# Reading a nanobody edit by edit against a bacterial merR-type domain

Let's start with the surface. The patch of the target that the binder covers is mostly helical, and two features dominate it: a cluster of arginines, and greasy side chains set among polar ones. The target is an HTH merR-type domain-containing protein from Bacteria, and domains of this family are best known for binding DNA.

Target sequence: MAISGNPRMMAHDIARGLTNVTPASLKKYTPQDLKVLVNNLQIVLREIRGKQTPQGDLMALKQRNQHLQHINQAITIITNYAKKRKIQL

The arginines are R46, R49 and R64. The greasy positions include V38, L45, L68 and I75, with Q42, Q69, N72, T76 and T79 supplying polar neighbors. G50 belongs to the helical part too, while Q52 and L89 sit in loops.

The binder is a nanobody, a single antibody domain that usually reaches its target through three loops, CDR1, CDR2 and CDR3. Residues are counted straight along each chain, not by an antibody numbering scheme.

Starting binder sequence: QVQLQESGGGLVQAGGSLRLSCAASGSISSIIEMGWYRQAPGKLRELVAAIGKFVFDNYADSVKGRFTISRDNAKNTVYLQMNSLKAEDTAVYYCNALIQTRSGVGDYWGQGTQVTVSS

Structure prediction before any mutation:
């Protein structure tokens, strides 16, 4: 498994922009690894969406939206990769 | 500008059913995910159910088997079918949409609709 042993932490790192997901990086992942990663990305995304950002804190809002965008981009890359290879997630 | 229109809340007896609807309109490039959150008095807002382009629908454990989320992509509308309602389901239910716009990804929230389950 190419995931570092804590897929939830990897999902958080992706949200923060500390780890990039690319088609090249996904070649080493098994179909089960992709499923686990997508599942954890969705969980983290929904945790972030469930938190309220203090009104008037524009920096917190911008950071939150950047994290959401990073996760959305990663899920899109993974699902497109799986689709091209006919991997069911 | 994105607008969310909610409907379907109200008062219902325990064991009854309600169906919530939420339609998104306005300047939308794509809808990433839509869903429902709820907040009871004195409690934090919690996810109830969400549906979108992700691999699976997500349900709170407390509603699994009783609530069903569904989607009409042509109308940018999601539905929450709530069956076997319990007093614990009493809350304000908020529609939420995560939407891709030209300026990036952003969240949008409805005004909320009250669901009250009487014994």
């Amino acid at each position: 498994m190419a995931i570092s042993g804590n897929p939830r932490m990897m999902a958080h790192d992706i949200a923060r922009g500390l780890t990039n997901v690319t088609p090249a990086s996904l070649k080493k992942y098994t179909p089960q690894d992709l499923k686990v990663l997508v599942n954890n990305l969705q969980i983290v995304l929904r945790e972030i969406r469930g938190k309220q950002t203090p009104q008037g804190d524009l920096m917190a809002l911008k950071q939150r939206n950047q994290h959401l965008q990073h996760i959305n981009q990663a899920i899109t890359i993974i699902t497109n990769y799986a689709k091209k290879r006919k991997i069911q997630l | 500008q994105v607008q969310l229109q909610e409907s379907g809340g109200g008062l219902v007896q325990a064991g009854g059913s309600l169906r919530l609807s939420c339609a998104a309109s306005g300047s939308i490039s794509s809808i990433i995910e839509m869903g429902w959150y709820r907040q009871a008095p004195g409690k934090l807002r919690e996810l109830v159910a969400a549906i979108g382009k992700f691999v699976f629908d997500n349900y709170a454990d407390s509603v699994k088997g009783r609530f069903t989320i569904s989607r009409d992509n042509a109308k940018n509308t999601v539905y929450l079918q709530m069956n076997s309602l319990k007093a614990e389901d009493t809350a304000v239910y908020y529609c939420n949409a995560l939407i891709q716009t030209r300026s990036g990804v952003g969240d949008y929230w409805g005004q909320g609709t009250q669901v009250t389950v009487s014994s």

The model could not place this starting design on the target with any confidence. Everything here, structures and effects alike, was computed by a structure prediction model rather than measured, and real binding may differ. Each variant was compared with the best design so far, and its edits were kept only if it did better. At each heading, try guessing before you read on.

## L98T

The first variant replaced L98, in the binder's CDR3, with threonine. The edit was predicted to diminish binding, so L98 stayed. Neither version could be placed reliably, so no contacts explain the result. Threonine is smaller and more polar than leucine, and one possible inference is that this position prefers a greasier side chain.

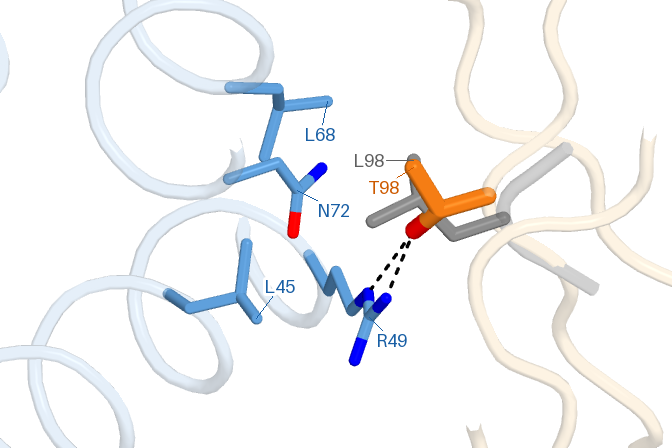
Close-up of L98T, with the old side chain in gray, the new one in orange and target residues L45, R49, L68 and N72 in blue. Dashes in these pictures mark polar contacts in a single prediction; a bond that most other predictions lack is treated as absent in the text.

## D57N

Next came D57 in CDR2, changed to asparagine. This edit was predicted to boost binding, and N57 was carried forward. There was no dependable view of D57 beforehand. Afterwards, N57 formed hydrogen bonds with the target's N39 and Q42, and its backbone formed another with R46. Aspartate and asparagine are close in size, so the main difference is charge. A neutral residue may simply settle against this part of the target at less cost than a charged one.

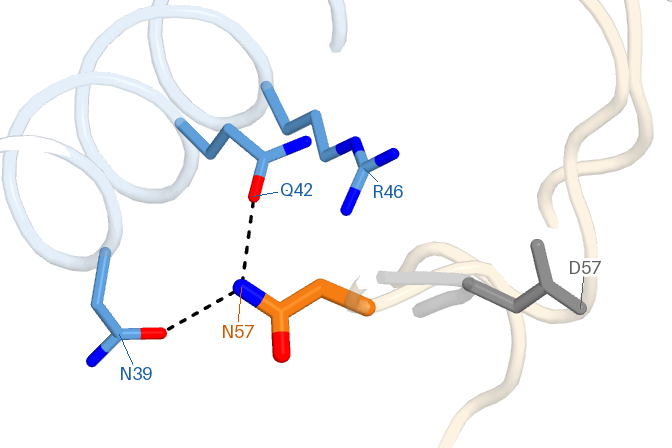
Close-up of D57N, with target residues N39, Q42 and R46.

## S30R, F56P

This variant paired S30R in CDR1 with F56P in CDR2. Together they were predicted to diminish binding strongly, and neither was kept. In the best design so far, S30 had no lasting contact with the target, whereas F56 lay against V38 and Q42. The variant could not be placed with confidence. Losing the broad aromatic face of F56 may have hurt in this setting, but the pair was never split, so the blame can't be assigned.

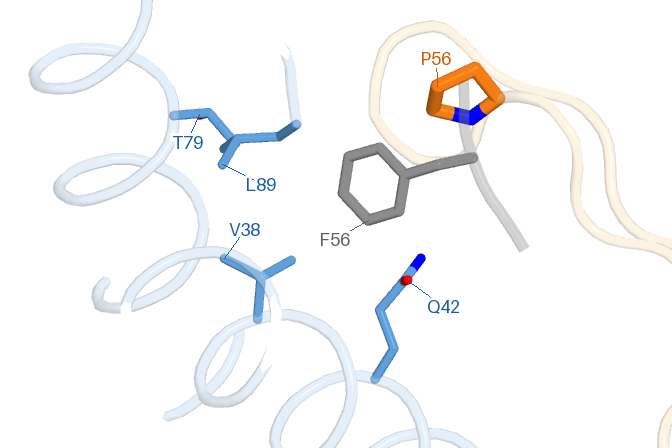
Close-up of F56P, with the variant laid onto the earlier design's pose and target residues V38, Q42, T79 and L89 drawn.

## I32T, N58A

Here I32 in CDR1 became threonine and N58 in CDR2 became alanine. Binding was predicted to diminish, and the best design so far stood. I32 had been resting against the target's N72, while N58 only grazed R46. With both edits in place, the model lost its confident placement. Both new side chains are smaller, so the variant may have given up useful contact surface, though we can't say which edit mattered more.

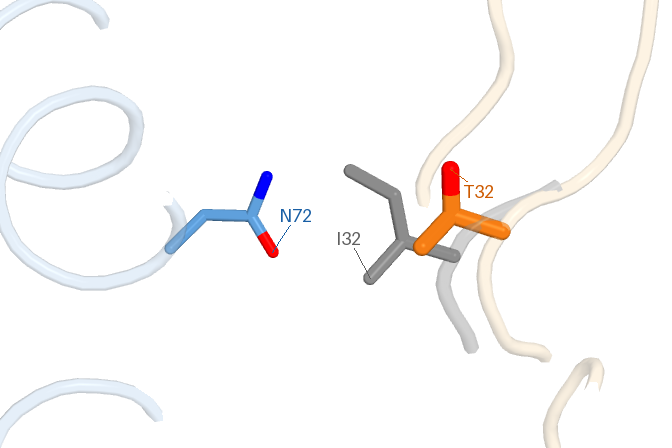
Close-up of I32T, with the variant laid onto the earlier design's pose and target residue N72 drawn.

## S30R, F56P, N58A

Three edits this time: S30R in CDR1, with F56P and N58A in CDR2. The variant was predicted to diminish binding, and nothing was carried forward. The old contacts at stake were F56 against V38 and Q42, and N58's light touch on R46. No trustworthy placement replaced them.

Compare this with the earlier S30R and F56P pair, made in the same background. That loss was large and this one was plain, so adding N58A did not deepen the damage. The contacts don't tell us why.

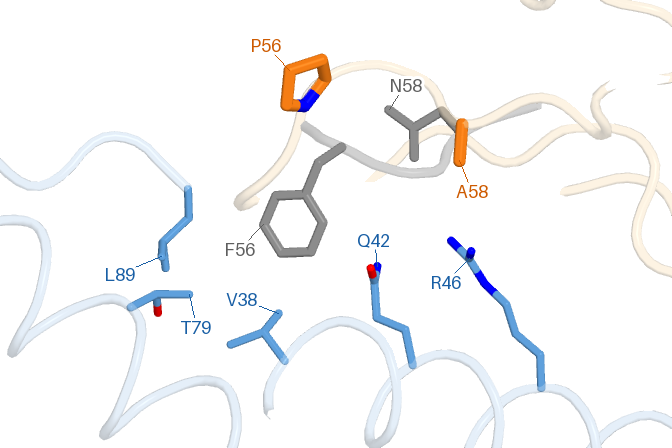
Close-up of F56P and N58A, with the variant laid onto the earlier design's pose and target residues V38, Q42, R46, T79 and L89 drawn.

## I32T, V55A

I32T returned, now alongside V55A in CDR2. Again the prediction was diminished binding, and both edits were dropped. V55 had made no lasting contact with the target, while I32 lay against N72. The new version had no reliable placement. Of the two, I32 had more visible contact to lose, so it is the likelier source of the trouble, but that remains an inference from a combined change.

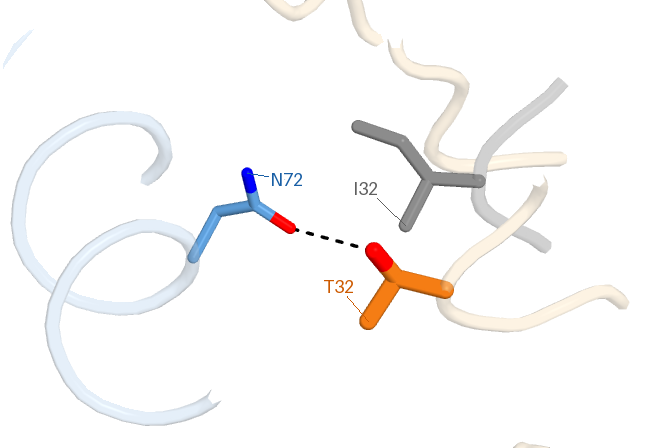
Close-up of I32T, with target residue N72.

## S30R, V55A

This variant combined S30R in CDR1 with V55A in CDR2. It was predicted to boost binding, so R30 and A55 joined the best design so far. Neither position held a lasting contact with the target before or after. The visible changes were elsewhere: F56 came to rest against N39, while I32 lost its contact with N72. One contact gained and one lost is not much of an explanation, and we should leave it there.

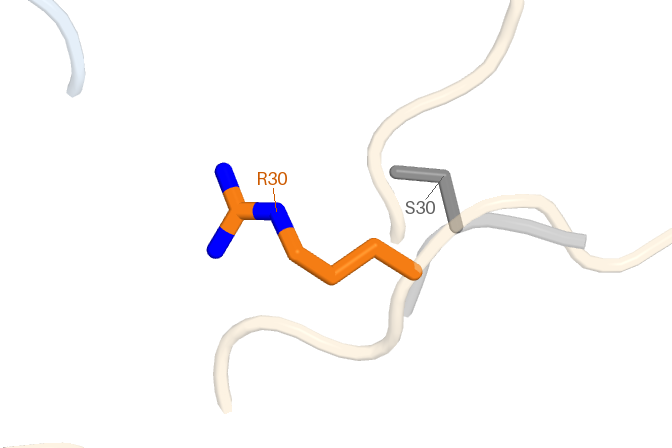
Close-up of S30R, where no target residue is close enough to be drawn.

## F54I, A97L, L98G, D107N

Four edits came together: F54I in CDR2, and A97L, L98G and D107N in CDR3. The set was predicted to diminish binding, and all four were discarded.

This variant could be placed, so we can follow the trade. I54 kept contact with V38 and T79 and added Q42, but lost I75. L97 gained a backbone hydrogen bond to R49. G98 merely brushed R49, where L98 had rested against both L45 and R49. N107 formed a hydrogen bond with R49, but the salt bridge between D107 and R64 was gone. Elsewhere, E33 and A50 gained contact with R46, and F56 gained a backbone hydrogen bond to it. N57 lost its hydrogen bonds to N39 and R46, and V105 came away from Q69.

The lost charge pairing and leucine contact may have outweighed the gains, though the four edits can't be separated.

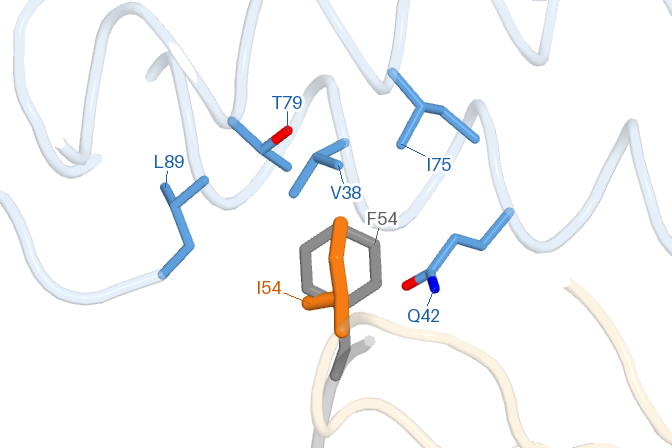
Close-up of F54I, with target residues V38, Q42, I75, T79 and L89.

## G52A, F56P

Both edits here were in CDR2, G52A and F56P. They were predicted to diminish binding, and the best design so far was unchanged. The binder settled differently on the target. A52 touched Q42, P56 made a backbone hydrogen bond to R46, R30 formed a hydrogen bond with N72, and I32 reached L45 and N72.

Against those gains, E33 lost its contact with R49. Y37, a framework residue, lost its side chain's hydrogen bond to the backbone of R46 and its contact with G50. The new contacts apparently did not make up for the ones given up around the arginines.

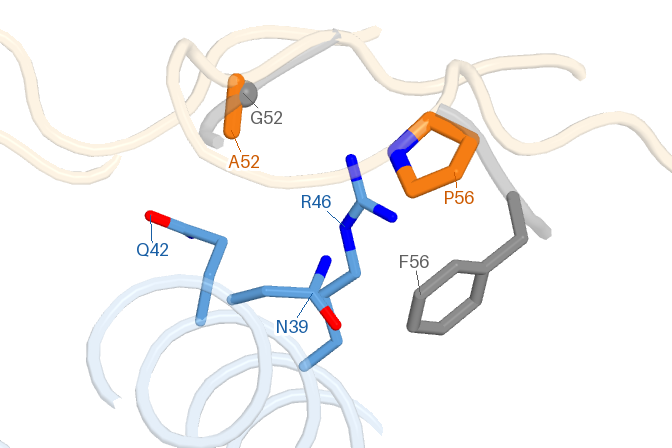
Close-up of F56P and G52A, with the old binder laid onto the new pose and target residues N39, Q42 and R46 drawn.

## E33R, N58D, L98F, G104V

This variant carried E33R in CDR1, N58D in CDR2, and L98F and G104V in CDR3. It was predicted to diminish binding strongly, and none of it was kept. E33 had formed salt bridges with the target's R46 and R49, and L98 had lain against L45 and R49. N58 and G104 had only light contacts, with R46 and Q69.

The variant had no dependable placement. Arginine at 33 would set positive charge against positive charge, which probably contributed, although three other edits came with it.

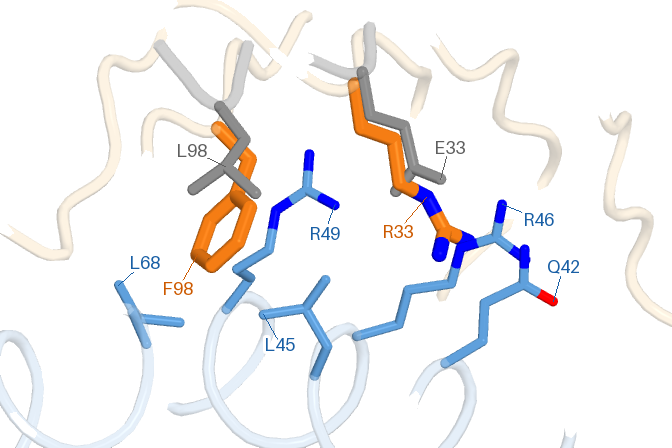
Close-up of E33R and L98F, with the variant laid onto the earlier design's pose and target residues Q42, L45, R46, R49 and L68 drawn.

## F54Q, F56L, L98E

The edits were F54Q and F56L in CDR2, with L98E in CDR3. Binding was predicted to diminish strongly, and the best design so far held. F54 had been nestled among V38, I75 and T79, F56 had touched N39, and L98 had sat against L45 and R49. The model found no reliable placement for the replacements. Putting polar glutamine and charged glutamate where greasy side chains had been is a plausible cause, but the three edits were only seen together.

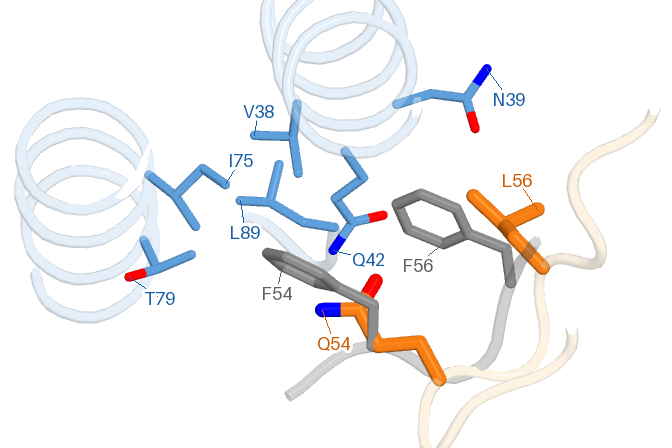
Close-up of F54Q and F56L, with target residues V38, N39, Q42, I75, T79 and L89.

## E33Q, F56L, L98P, V105I

Now E33Q in CDR1, F56L in CDR2, and L98P and V105I in CDR3. The combination was predicted to diminish binding strongly, and it was set aside. Before the edits, E33 held its salt bridges with R46 and R49, F56 touched N39, and L98 met L45 and R49. V105 lay against Q69 and N72, with a backbone hydrogen bond to Q69.

No confident placement survived. Glutamine is close to glutamate in size but carries no charge, so losing the attraction to the two arginines may be part of the story.

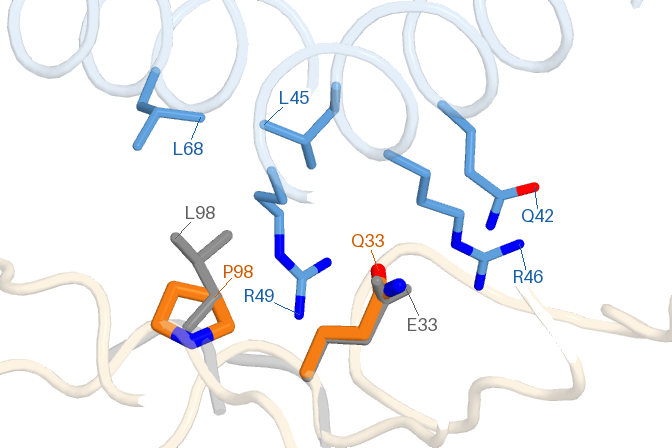
Close-up of E33Q and L98P, with the variant laid onto the earlier design's pose and target residues Q42, L45, R46, R49 and L68 drawn.

## I32T, F56P, N58A, G106R

This variant brought together I32T in CDR1, F56P and N58A in CDR2, and G106R in CDR3. It was predicted to boost binding, and all four edits were carried forward. The first three had each appeared in variants that lost ground, so their effect evidently depends on context.

I32 was by now only grazing N72, and T32 made no lasting contact. P56 gave up the touch on N39, A58 still brushed R46, and R106 met nothing steadily. Elsewhere, the side chain of framework residue R45 formed a hydrogen bond with the backbone of G50, and A50 met R46. In exchange, E33 lost its packing against R49, F54 its contact with V38, and N57 its hydrogen bond to N39. That balance doesn't explain the improvement.

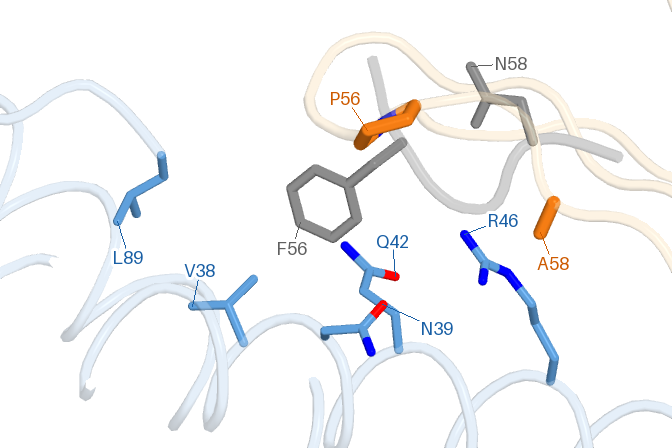
Close-up of F56P and N58A, with target residues V38, N39, Q42, R46 and L89.

## E33Y, A58S, N96L, G104R

The edits were E33Y in CDR1, A58S in CDR2, and N96L and G104R in CDR3. Binding was predicted to diminish strongly, so the previous residues remained. E33 had salt bridges with R46 and R49, and N96 had a hydrogen bond to R49. A58 and G104 made only slight contacts, the first with R46 and the second with Q69 and N72.

The variant could not be placed reliably. Tyrosine is neutral and leucine's side chain can't form hydrogen bonds, so the target's arginines probably lost partners, though the edits weren't tested apart.

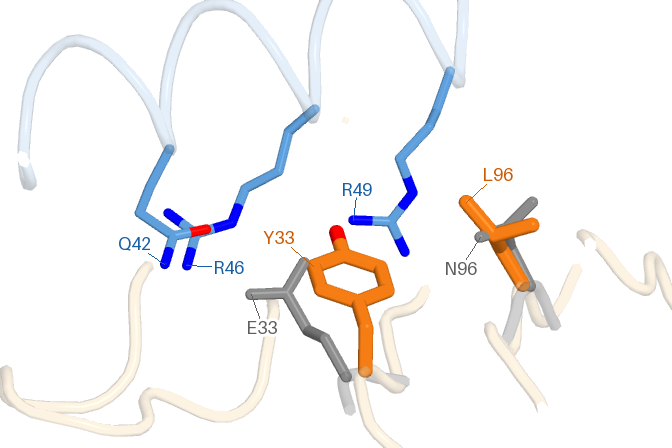
Close-up of E33Y and N96L, with the variant laid onto the earlier design's pose and target residues Q42, R46 and R49 drawn.

## S29L, G52A, N57P

Here S29L in CDR1 joined G52A and N57P in CDR2. The trio was predicted to boost binding, and all three edits were kept. L29 and P57 made no lasting contact with the target, and A52 only skimmed Q42.

The clearer gains were in CDR1, where R30 formed a hydrogen bond with T76, and T32 formed one with N72 while resting against I75. On the other side of the ledger, L98 left R49, and V105 left L68 and Q69. The new CDR1 contacts may have helped, but no single edit can claim them.

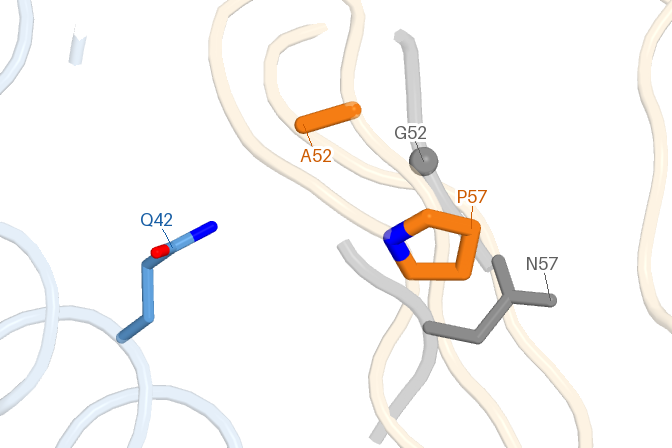
Close-up of G52A and N57P, with target residue Q42.

## D107K

D107, in CDR3, was changed to lysine on its own. This edit was predicted to diminish binding strongly, and D107 was retained. It had formed a salt bridge with R64 and lain against R49 and L68, and with lysine there the model lost its confident placement. Lysine reverses the charge, so the likely reason is repulsion where there had been attraction.

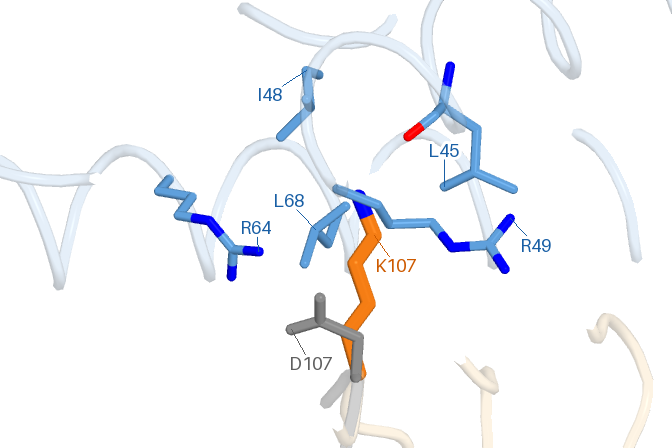
Close-up of D107K, with the variant laid onto the earlier design's pose and target residues L45, I48, R49, R64 and L68 drawn.

## The design that came through

The overall best was the variant that added S29L, G52A and N57P. It is predicted to bind far better than the starting design, and its computed placement is confident.

Final binder sequence: QVQLQESGGGLVQAGGSLRLSCAASGSILRITEMGWYRQAPGKLRELVAAIAKFAPPAYADSVKGRFTISRDNAKNTVYLQMNSLKAEDTAVYYCNALIQTRSGVRDYWGQGTQVTVSS

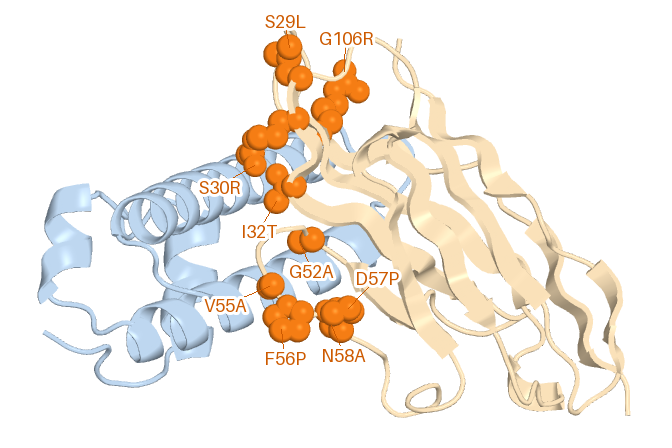
The whole final complex, with the target in pale blue, the binder in pale orange and the side chains that differ from the start as orange spheres.

## What this target wants from a binder

The predictions favor negative charge facing the arginines. E33 pairs with R46 and R49, and D107 with R64. Every replacement tried at either position lost ground. D107K did so alone, making it the cleanest lesson, while the changes at E33 always had company. Avoid positive or neutral side chains there.

Greasy contacts matter too. F54 sits among V38, Q42, I75 and T79, and L98 among L45, L68 and N72. The predictions favor keeping an aromatic at 54 and leucine at 98, with most of that evidence coming from combined edits. N96, hydrogen-bonded to R49, and Y37, bonded to the backbone of R46, complete the grip on the arginine helix.

At 57, the neutral residues asparagine and proline both appeared in improved designs, but only asparagine was tested alone. In CDR1, R30 and T32 suit T76, N72 and I75 in the final design. Yet R30, T32, A52, P56 and A58 all failed in some combinations before succeeding in others, so they are best judged in context.